# A minibinder interface on a DUF3368 domain

This site on the DUF3368 domain-containing protein from a Candidatus Woesearchaeota archaeon poses a mixed chemical problem. The target's nonpolar L72, F76, L110 and I112 share the surface with several lysines, acidic D75 and exposed loop backbone, all of which a binder must accommodate.

Target sequence: MEVLIADSSTIILLAKVTLLRTFAGEKNIVITRMVKAEVLKKKELEDAKIISALLQEKIITETQKKSEFQKLMDDFGIGAGEAETIASTYQERNIVATDDWRAIKACKTLGIKFITAIHCLIYLVKNGKLDKKMARAKLKTLEKYGRYDTEIIRDVKNIIEGEKNG

Starting minibinder, 87 residues: MSKRELLKLVDEFLEIKDRDVRRRVVRIAARAMKRRYGVERSVEEIAEEYMNLDPEDLRRAMYIFVLRAGGDEELKEFVKIVREASQ

Predicted complex (target, then binder):
């Protein structure tokens, strides 16, 4: 099973659009120590409560591997959470889940595969885990909170409209 | 060769369409990236990802190669390949 190592940007987005639990049933989602601390910093927020519950249920897990990531911060201008996430994918051909523009560029430079929250939405639609009506609603929410190119949004809309009603 | 000249050579490399030439170059860059960042993916896997990058993304990767990751011999080989292919 593929392992997705997610940074704060993607995990928070998936929690905010209420897709995180559903997607964690389809893929093995892992976060790093620094990402966990960051996403749970404000425990009263709804996304933090969702993430905390999934960690307690062990549906999402925290990696205990330690990786050096200072060169990533220095060379790509990314934060420690993003750098730790990317560095944690080095060892097991894991996929980075990130919606941070600079982290995406780093993944491309390093030849590391990545996905975003919108990729997760498309996956759920294509695998019959989300009907067309709900997919439209979730896409609108992702568009509001995420920074996606207009072309990408148009392509996703076309994908959603091409699916049969769930 | 100055950093400015190396960046210009990256721009020239991006115009080369011969896939064998491109693969030779990106394999050199992939080796340097693997060494610098400790990536456990093989050089061939990294190079294949580079072959599928859009031009601007590849430019960015090659800039990191020439500015940060490449050693003297790798940079000399890069220069030689690109100059020969541009004749």
């Amino acid at each position: 099973m593929e392992v997705l190592i997610a940074d704060s940007s993607t995990i928070i987005l998936l929690a905010k659009v209420t897709l995180l639990r559903t997607f964690a049933g389809e893929k093995n989602i892992v976060i790093t120590r620094m990402v966990k601390a960051e996403v749970l910093k404000k425990k009263e927020l709804e996304d933090a409560k969702i993430i905390s519950a999934l960690l307690q249920e062990k549906i999402i897990t925290e990696t205990q591997k330690k990786s050096e990531f200072q060169k990533l911060m220095d060379d790509f201008g990314i934060g420690a959470g993003e750098a730790e996430t990317i560095a944690s994918t080095y060892q097991e051909r894991n996929i980075v889940a990130t919606d941070d523009w600079r982290a995406i560029k780093a993944c491309k430079t390093l030849g590391i595969k990545f996905i975003t929250a919108i990729h997760c939405l498309i996956y759920l639609v294509k695998n019959g885990k989300l009907d067309k009506k709900m997919a439209r609603a979730k896409l609108k929410t992702l568009e509001k909170y995420g920074r996606y190119d207009t072309e990408i949004i148009r392509d996703v809309k076309n994908i959603i409209e091409g699916e049969k009603n769930g | 060769m100055s950093k400015r000249e190396l960046l210009k050579l990256v721009d020239e490399f991006l115009e080369i369409k011969d896939r064998d030439v491109r693969r030779r170059v990106v394999r050199i860059a992939a080796r340097a990236m693997k060494r610098r960042y400790g990536v456990e993916r093989s050089v061939e896997e990294i190079a294949e990802e580079y072959m599928n990058l859009d031009p601007e993304d590849l430019r960015r990767a090659m800039y990191i190669f020439v500015l940060r990751a490449g050693g003297d011999e790798e940079l000399k080989e890069f220069v030689k390949i690109v100059r020969e292919a541009s004749q």

All complexes here are computed models, so every binding outcome is a prediction rather than a measurement. Each variant is compared with the parent sequence, meaning the best design up to that point. Substitutions are always in the binder.

## The helices and the loop facing target Y90

Variant 1 combines E to N at position 45, in helix 3, with A to P at position 61, in helix 4, and is expected to reduce affinity. Position 45 loses its salt bridge to target R93, while P61 still rests against target T109. Proline may distort the helix, though the two effects are not separated.

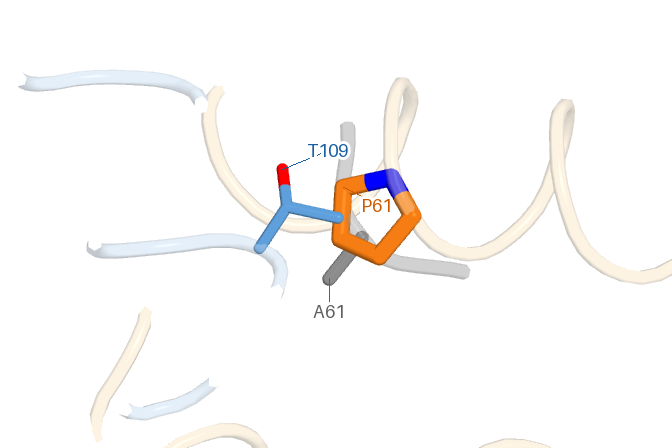
A to P at position 61 beside target T109, with the old side chain gray, the new one orange and the target blue. Each close-up shows one of several predicted models, with close polar atoms joined by dashes; the description keeps to bonds found in a majority of the models.

Variant 2, K to L at position 3, is expected to leave affinity about the same. Neither side chain makes a lasting contact with the target from this spot in helix 1.

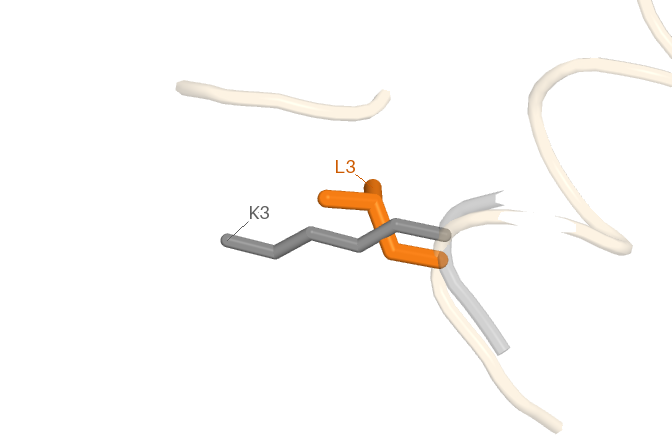
K to L at position 3, with no target residue near enough to draw.

In variant 3, E to A at position 40 is expected to enhance affinity. The loop glutamate lies against target Y90 and Q91, whereas alanine touches target R93 and forms a main-chain hydrogen bond with the backbone of target Y90. A small side chain probably lets the backbones approach. A40 enters the parent sequence.

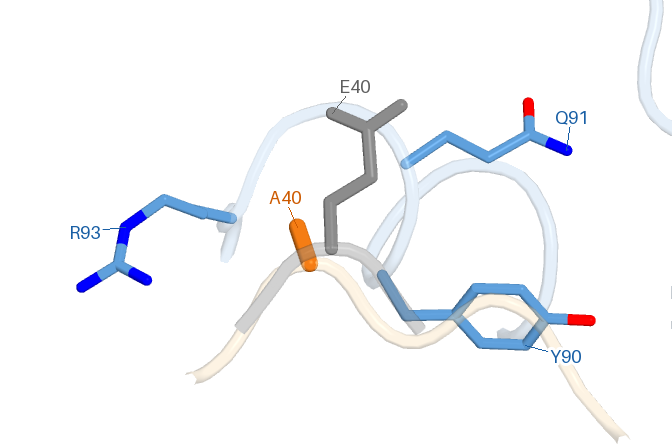
E to A at position 40, with target Y90, Q91 and R93.

Variant 4 changes R to F at position 41, with little expected effect on affinity. Arginine hydrogen-bonds to the backbone of target G111 and touches target K113, while phenylalanine meets target E92 and I112. Binder A40 also loses its backbone bond, so gains and losses may cancel. The parent sequence keeps R41.

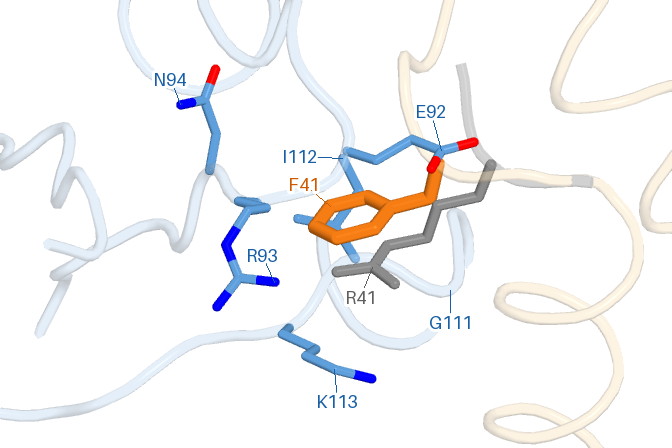
R to F at position 41, near target E92, G111, I112 and K113.

Variant 5 pairs G to A at position 38 with R to K at position 60 and is expected to reduce affinity. Position 60 stays positive beside target K105. In the binder loop, position 38 loses a glancing contact with target Y90, and V39 also leaves that ring. The loop may need glycine's flexibility, but that substitution is not tested alone.

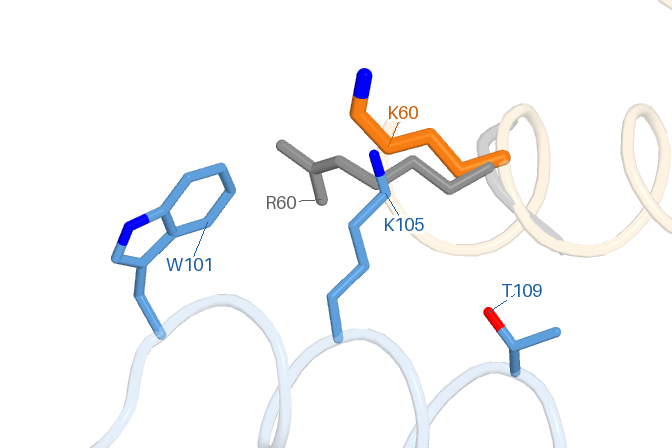
R to K at position 60, with target W101, K105 and T109.

## The surface around target K108 to G111

For variant 6, E to V at position 49, expected affinity is essentially unchanged. Both side chains reach target G111 from helix 3, suggesting that this contact needs no charge.

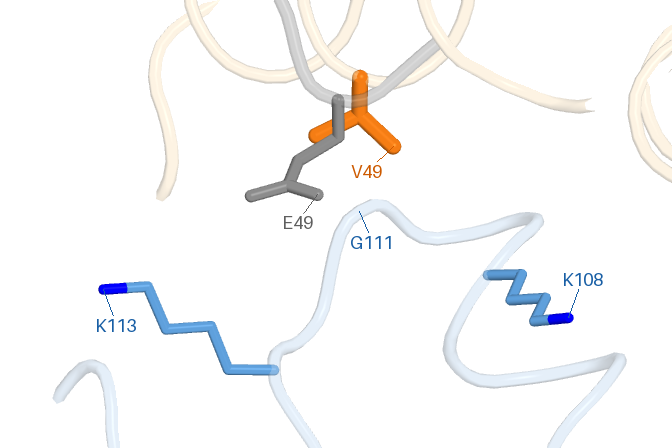
E to V at position 49, with target K108, G111 and K113.

Variant 7, D to Y at position 57 in helix 4, is expected to reduce affinity. Tyrosine lies along target K105 and K108, but the aspartate's salt bridge to K108 disappears. Ring packing apparently fails to replace the charge pair.

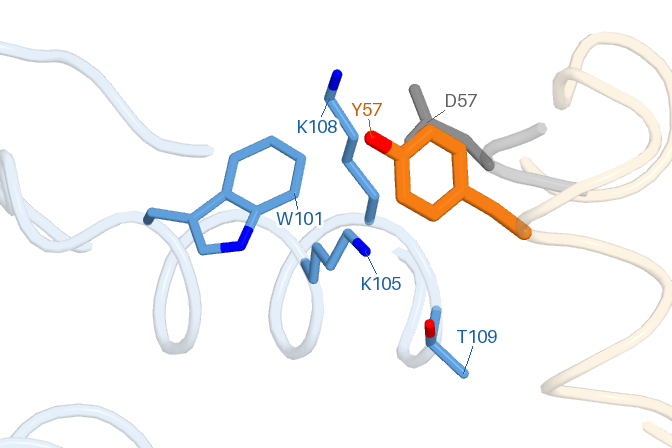
D to Y at position 57, near target K105 and K108.

Variant 8 repeats D to Y at position 57 and adds I to K at position 64, which together are expected to reduce affinity greatly. Isoleucine contacts target F76 and T109, whereas lysine leaves T109 and hydrogen-bonds to the backbone of target D75. The drop beyond variant 7 implicates lysine, probably because a charge is costly beside nonpolar target F76.

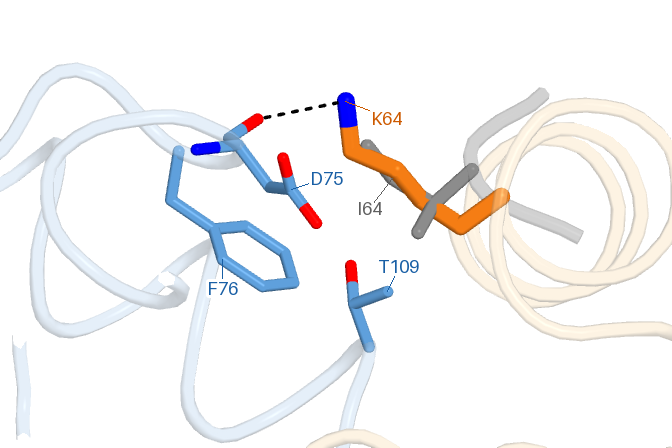
I to K at position 64, with target D75, F76 and T109.

V to R at position 39, variant 9, is expected to reduce affinity. Arginine keeps valine's contact with target Y90 and adds a hydrogen bond to the backbone of target L110. However, binder R41 loses its bond to target G111 and binder I64 leaves target T109, so the long side chain may disturb the surrounding fit.

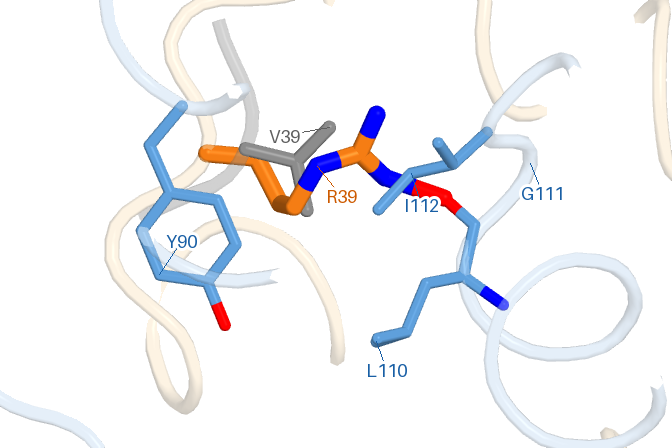
V to R at position 39, with target Y90, L110, G111 and I112.

Variant 10 makes the substitution A to Y at position 61 and is expected to reduce affinity. Where alanine simply touches target T109, tyrosine hydrogen-bonds to it and to the backbone of target K105. Binder E49 and D57 lose packing against target G111 and K108, respectively, which suggests that the ring props the surfaces apart.

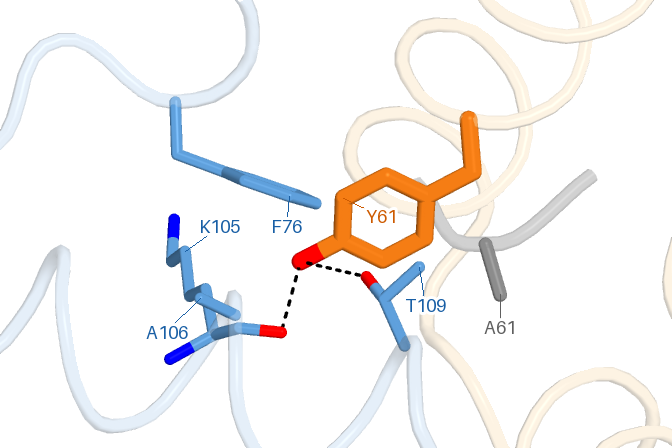
A to Y at position 61, with target F76, K105, A106 and T109.

## The patches around target D75 and I112

Variant 11 joins R to Y at position 36 with R to F at position 41 and is expected to enhance affinity. In helix 2, Y36 retains the packing and backbone hydrogen bond with target K71 but gives up the salt bridge to target D75. F41 trades target G111 and K113 for target Y90, R93 and I112.

Since F41 alone makes little difference, the gain appears to need Y36, by itself or in combination. Shedding positive charge near the target's lysines may help. Both substitutions join the parent sequence.

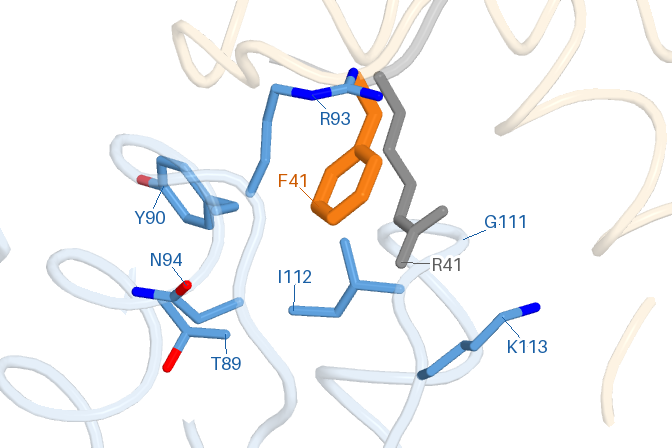
R to F at position 41, near target Y90, R93, I112 and K113.

In variant 12, I to F at position 64 is expected to enhance affinity. Isoleucine reaches only target T109 in this parent sequence, while phenylalanine spans target D75, F76 and T109. The larger nonpolar ring probably covers this patch more fully, and it is carried forward.

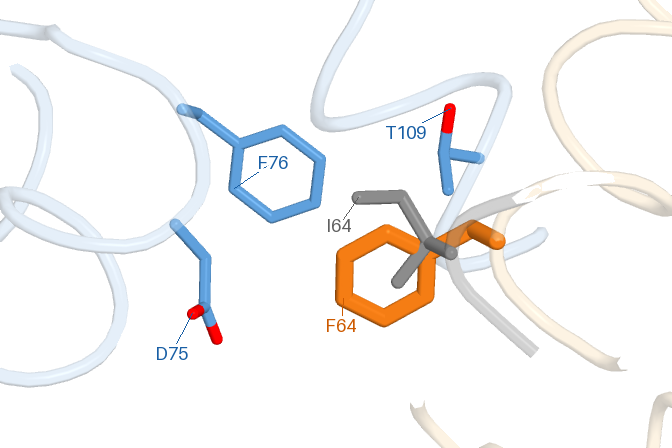
I to F at position 64, with target D75, F76 and T109.

Variant 13, F to W at position 41 with L to Y at position 53, is expected to keep affinity roughly level. Tryptophan retains contact with target R93 and I112 and hydrogen-bonds to the backbone of target N94. Tyrosine adds a bond to the backbone of target K108, a residue that leucine only touches. Binder Y50 and A61 lose packing against target T109, perhaps offsetting these gains. Neither substitution is kept.

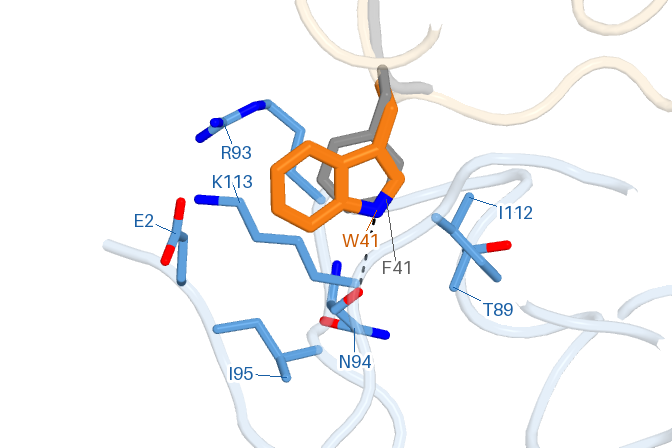
F to W at position 41, near target R93, N94, I95, I112 and K113.

## Helices 3 and 4 and the loop before them

Together, I to Q at position 46 and D to A at position 57, variant 14, are expected to reduce affinity sharply. Glutamine keeps isoleucine's contact with target G111 and hydrogen-bonds to the backbone of target L110. Alanine loses the salt bridge to target K108 and scarcely reaches it. Both the missing charge pair and a partly buried amide could contribute.

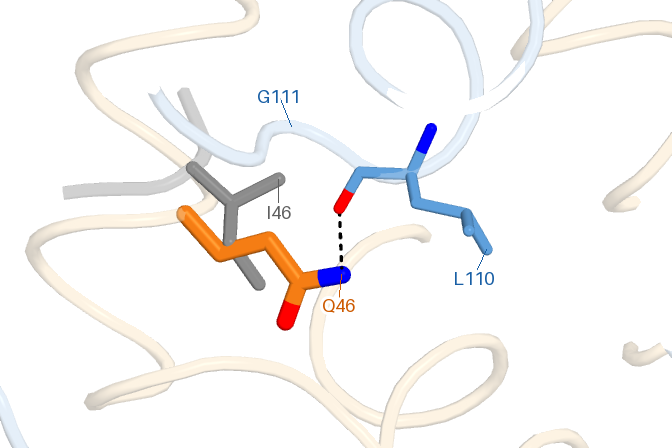
I to Q at position 46, with target L110 and G111.

No appreciable change in affinity is expected from variant 15, E to V at position 45. The salt bridge to target R93 gives way to contact with target E92. That bridge seems dispensable, which points toward proline as the problem in variant 1.

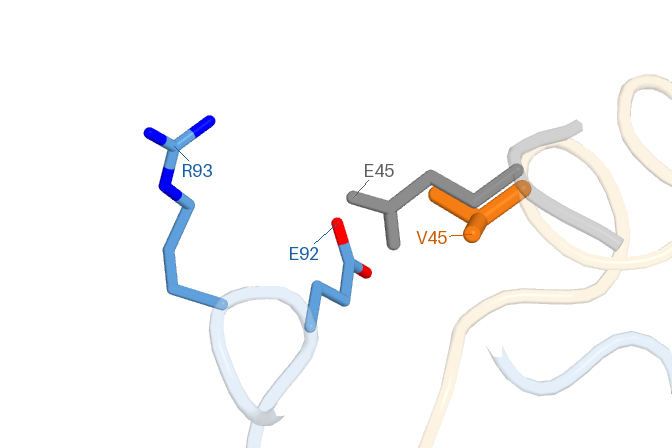
E to V at position 45, with target E92 and R93.

Variant 16, Y to D at position 50, is expected to reduce affinity greatly. Tyrosine covers target T109, L110 and G111 and hydrogen-bonds to the T109 backbone. Aspartate holds no stable contact, and the binder shifts on the target. The short, charged side chain apparently cannot replace an aromatic anchor.

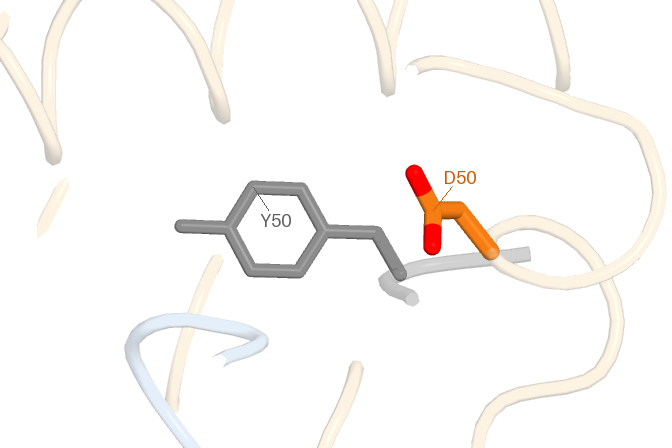
Y to D at position 50, with the old binder overlaid on the new pose and no target residue near enough to draw.

Variant 17 combines S to G at position 42 with F to E at position 64 and is expected to reduce affinity by a wide margin. Glycine loses only serine's faint contact with target R93. Glutamate abandons target F76 and puts negative charge beside target D75, making it the likelier cause, although a looser loop may also matter.

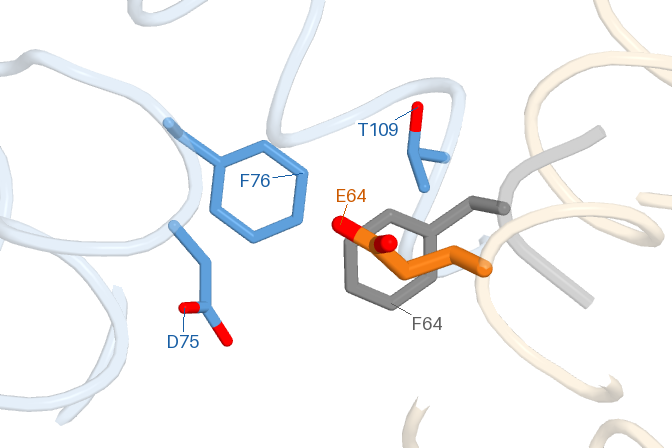
F to E at position 64, with target D75, F76 and T109.

With V to T at position 39, variant 18, affinity is expected to stay about level. Threonine keeps the contact with target Y90 but not with target I112, and its valine-like shape may be enough. The parent sequence retains valine.

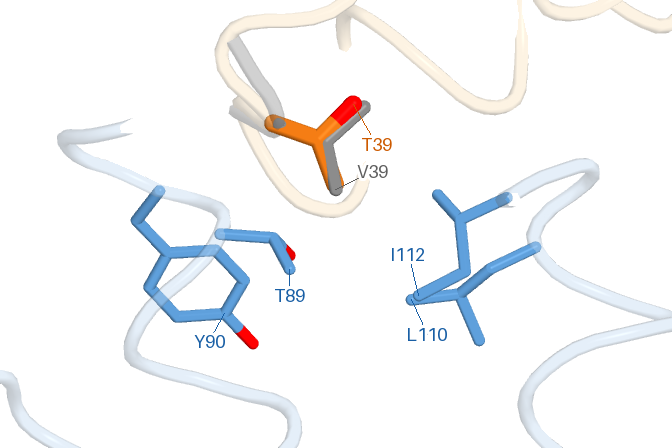
V to T at position 39, with target T89, Y90, L110 and I112.

## The whole interface

The best design is variant 12, which carries Y36, A40, F41 and F64. Together these substitutions are expected to enhance affinity greatly over the start, and the interface is modeled with confidence.

Final sequence: MSKRELLKLVDEFLEIKDRDVRRRVVRIAARAMKRYYGVAFSVEEIAEEYMNLDPEDLRRAMYFFVLRAGGDEELKEFVKIVREASQ

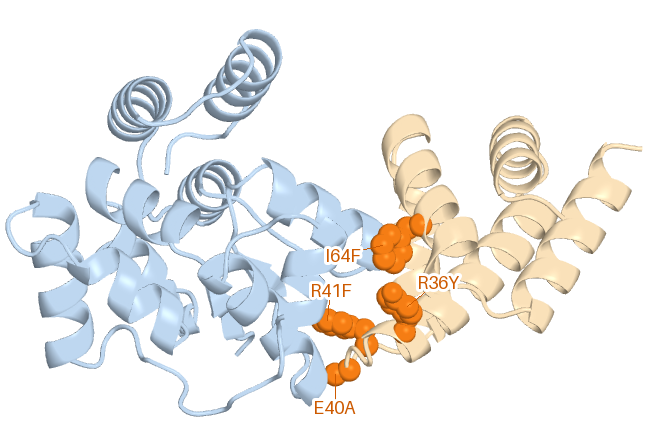
The final complex, with the target pale blue, the binder pale orange and side chains that differ from the start as orange spheres.

The predictions favor an aromatic framework on the binder: Y50 across target T109 to G111, F64 against target F76, and Y36 together with F41 at target K71 and I112, respectively. Binder Y37 contacts target L72, F76 and L110 and hydrogen-bonds to target D75, though it is never varied. Acidic D57 is favored opposite target K108, whereas binder positions 45 and 49 tolerate losing their charge.

Between these anchors, the models prefer alanine at positions 40 and 61 and a compact branched residue at 39. They disfavor charge at 64, aspartate at 50, arginine at 39 and tyrosine at 57 or 61. Evidence for keeping G38 and I46, and for avoiding proline at 61, comes only from paired substitutions. Added hydrogen bonds often bring no predicted benefit here when neighboring packing is lost.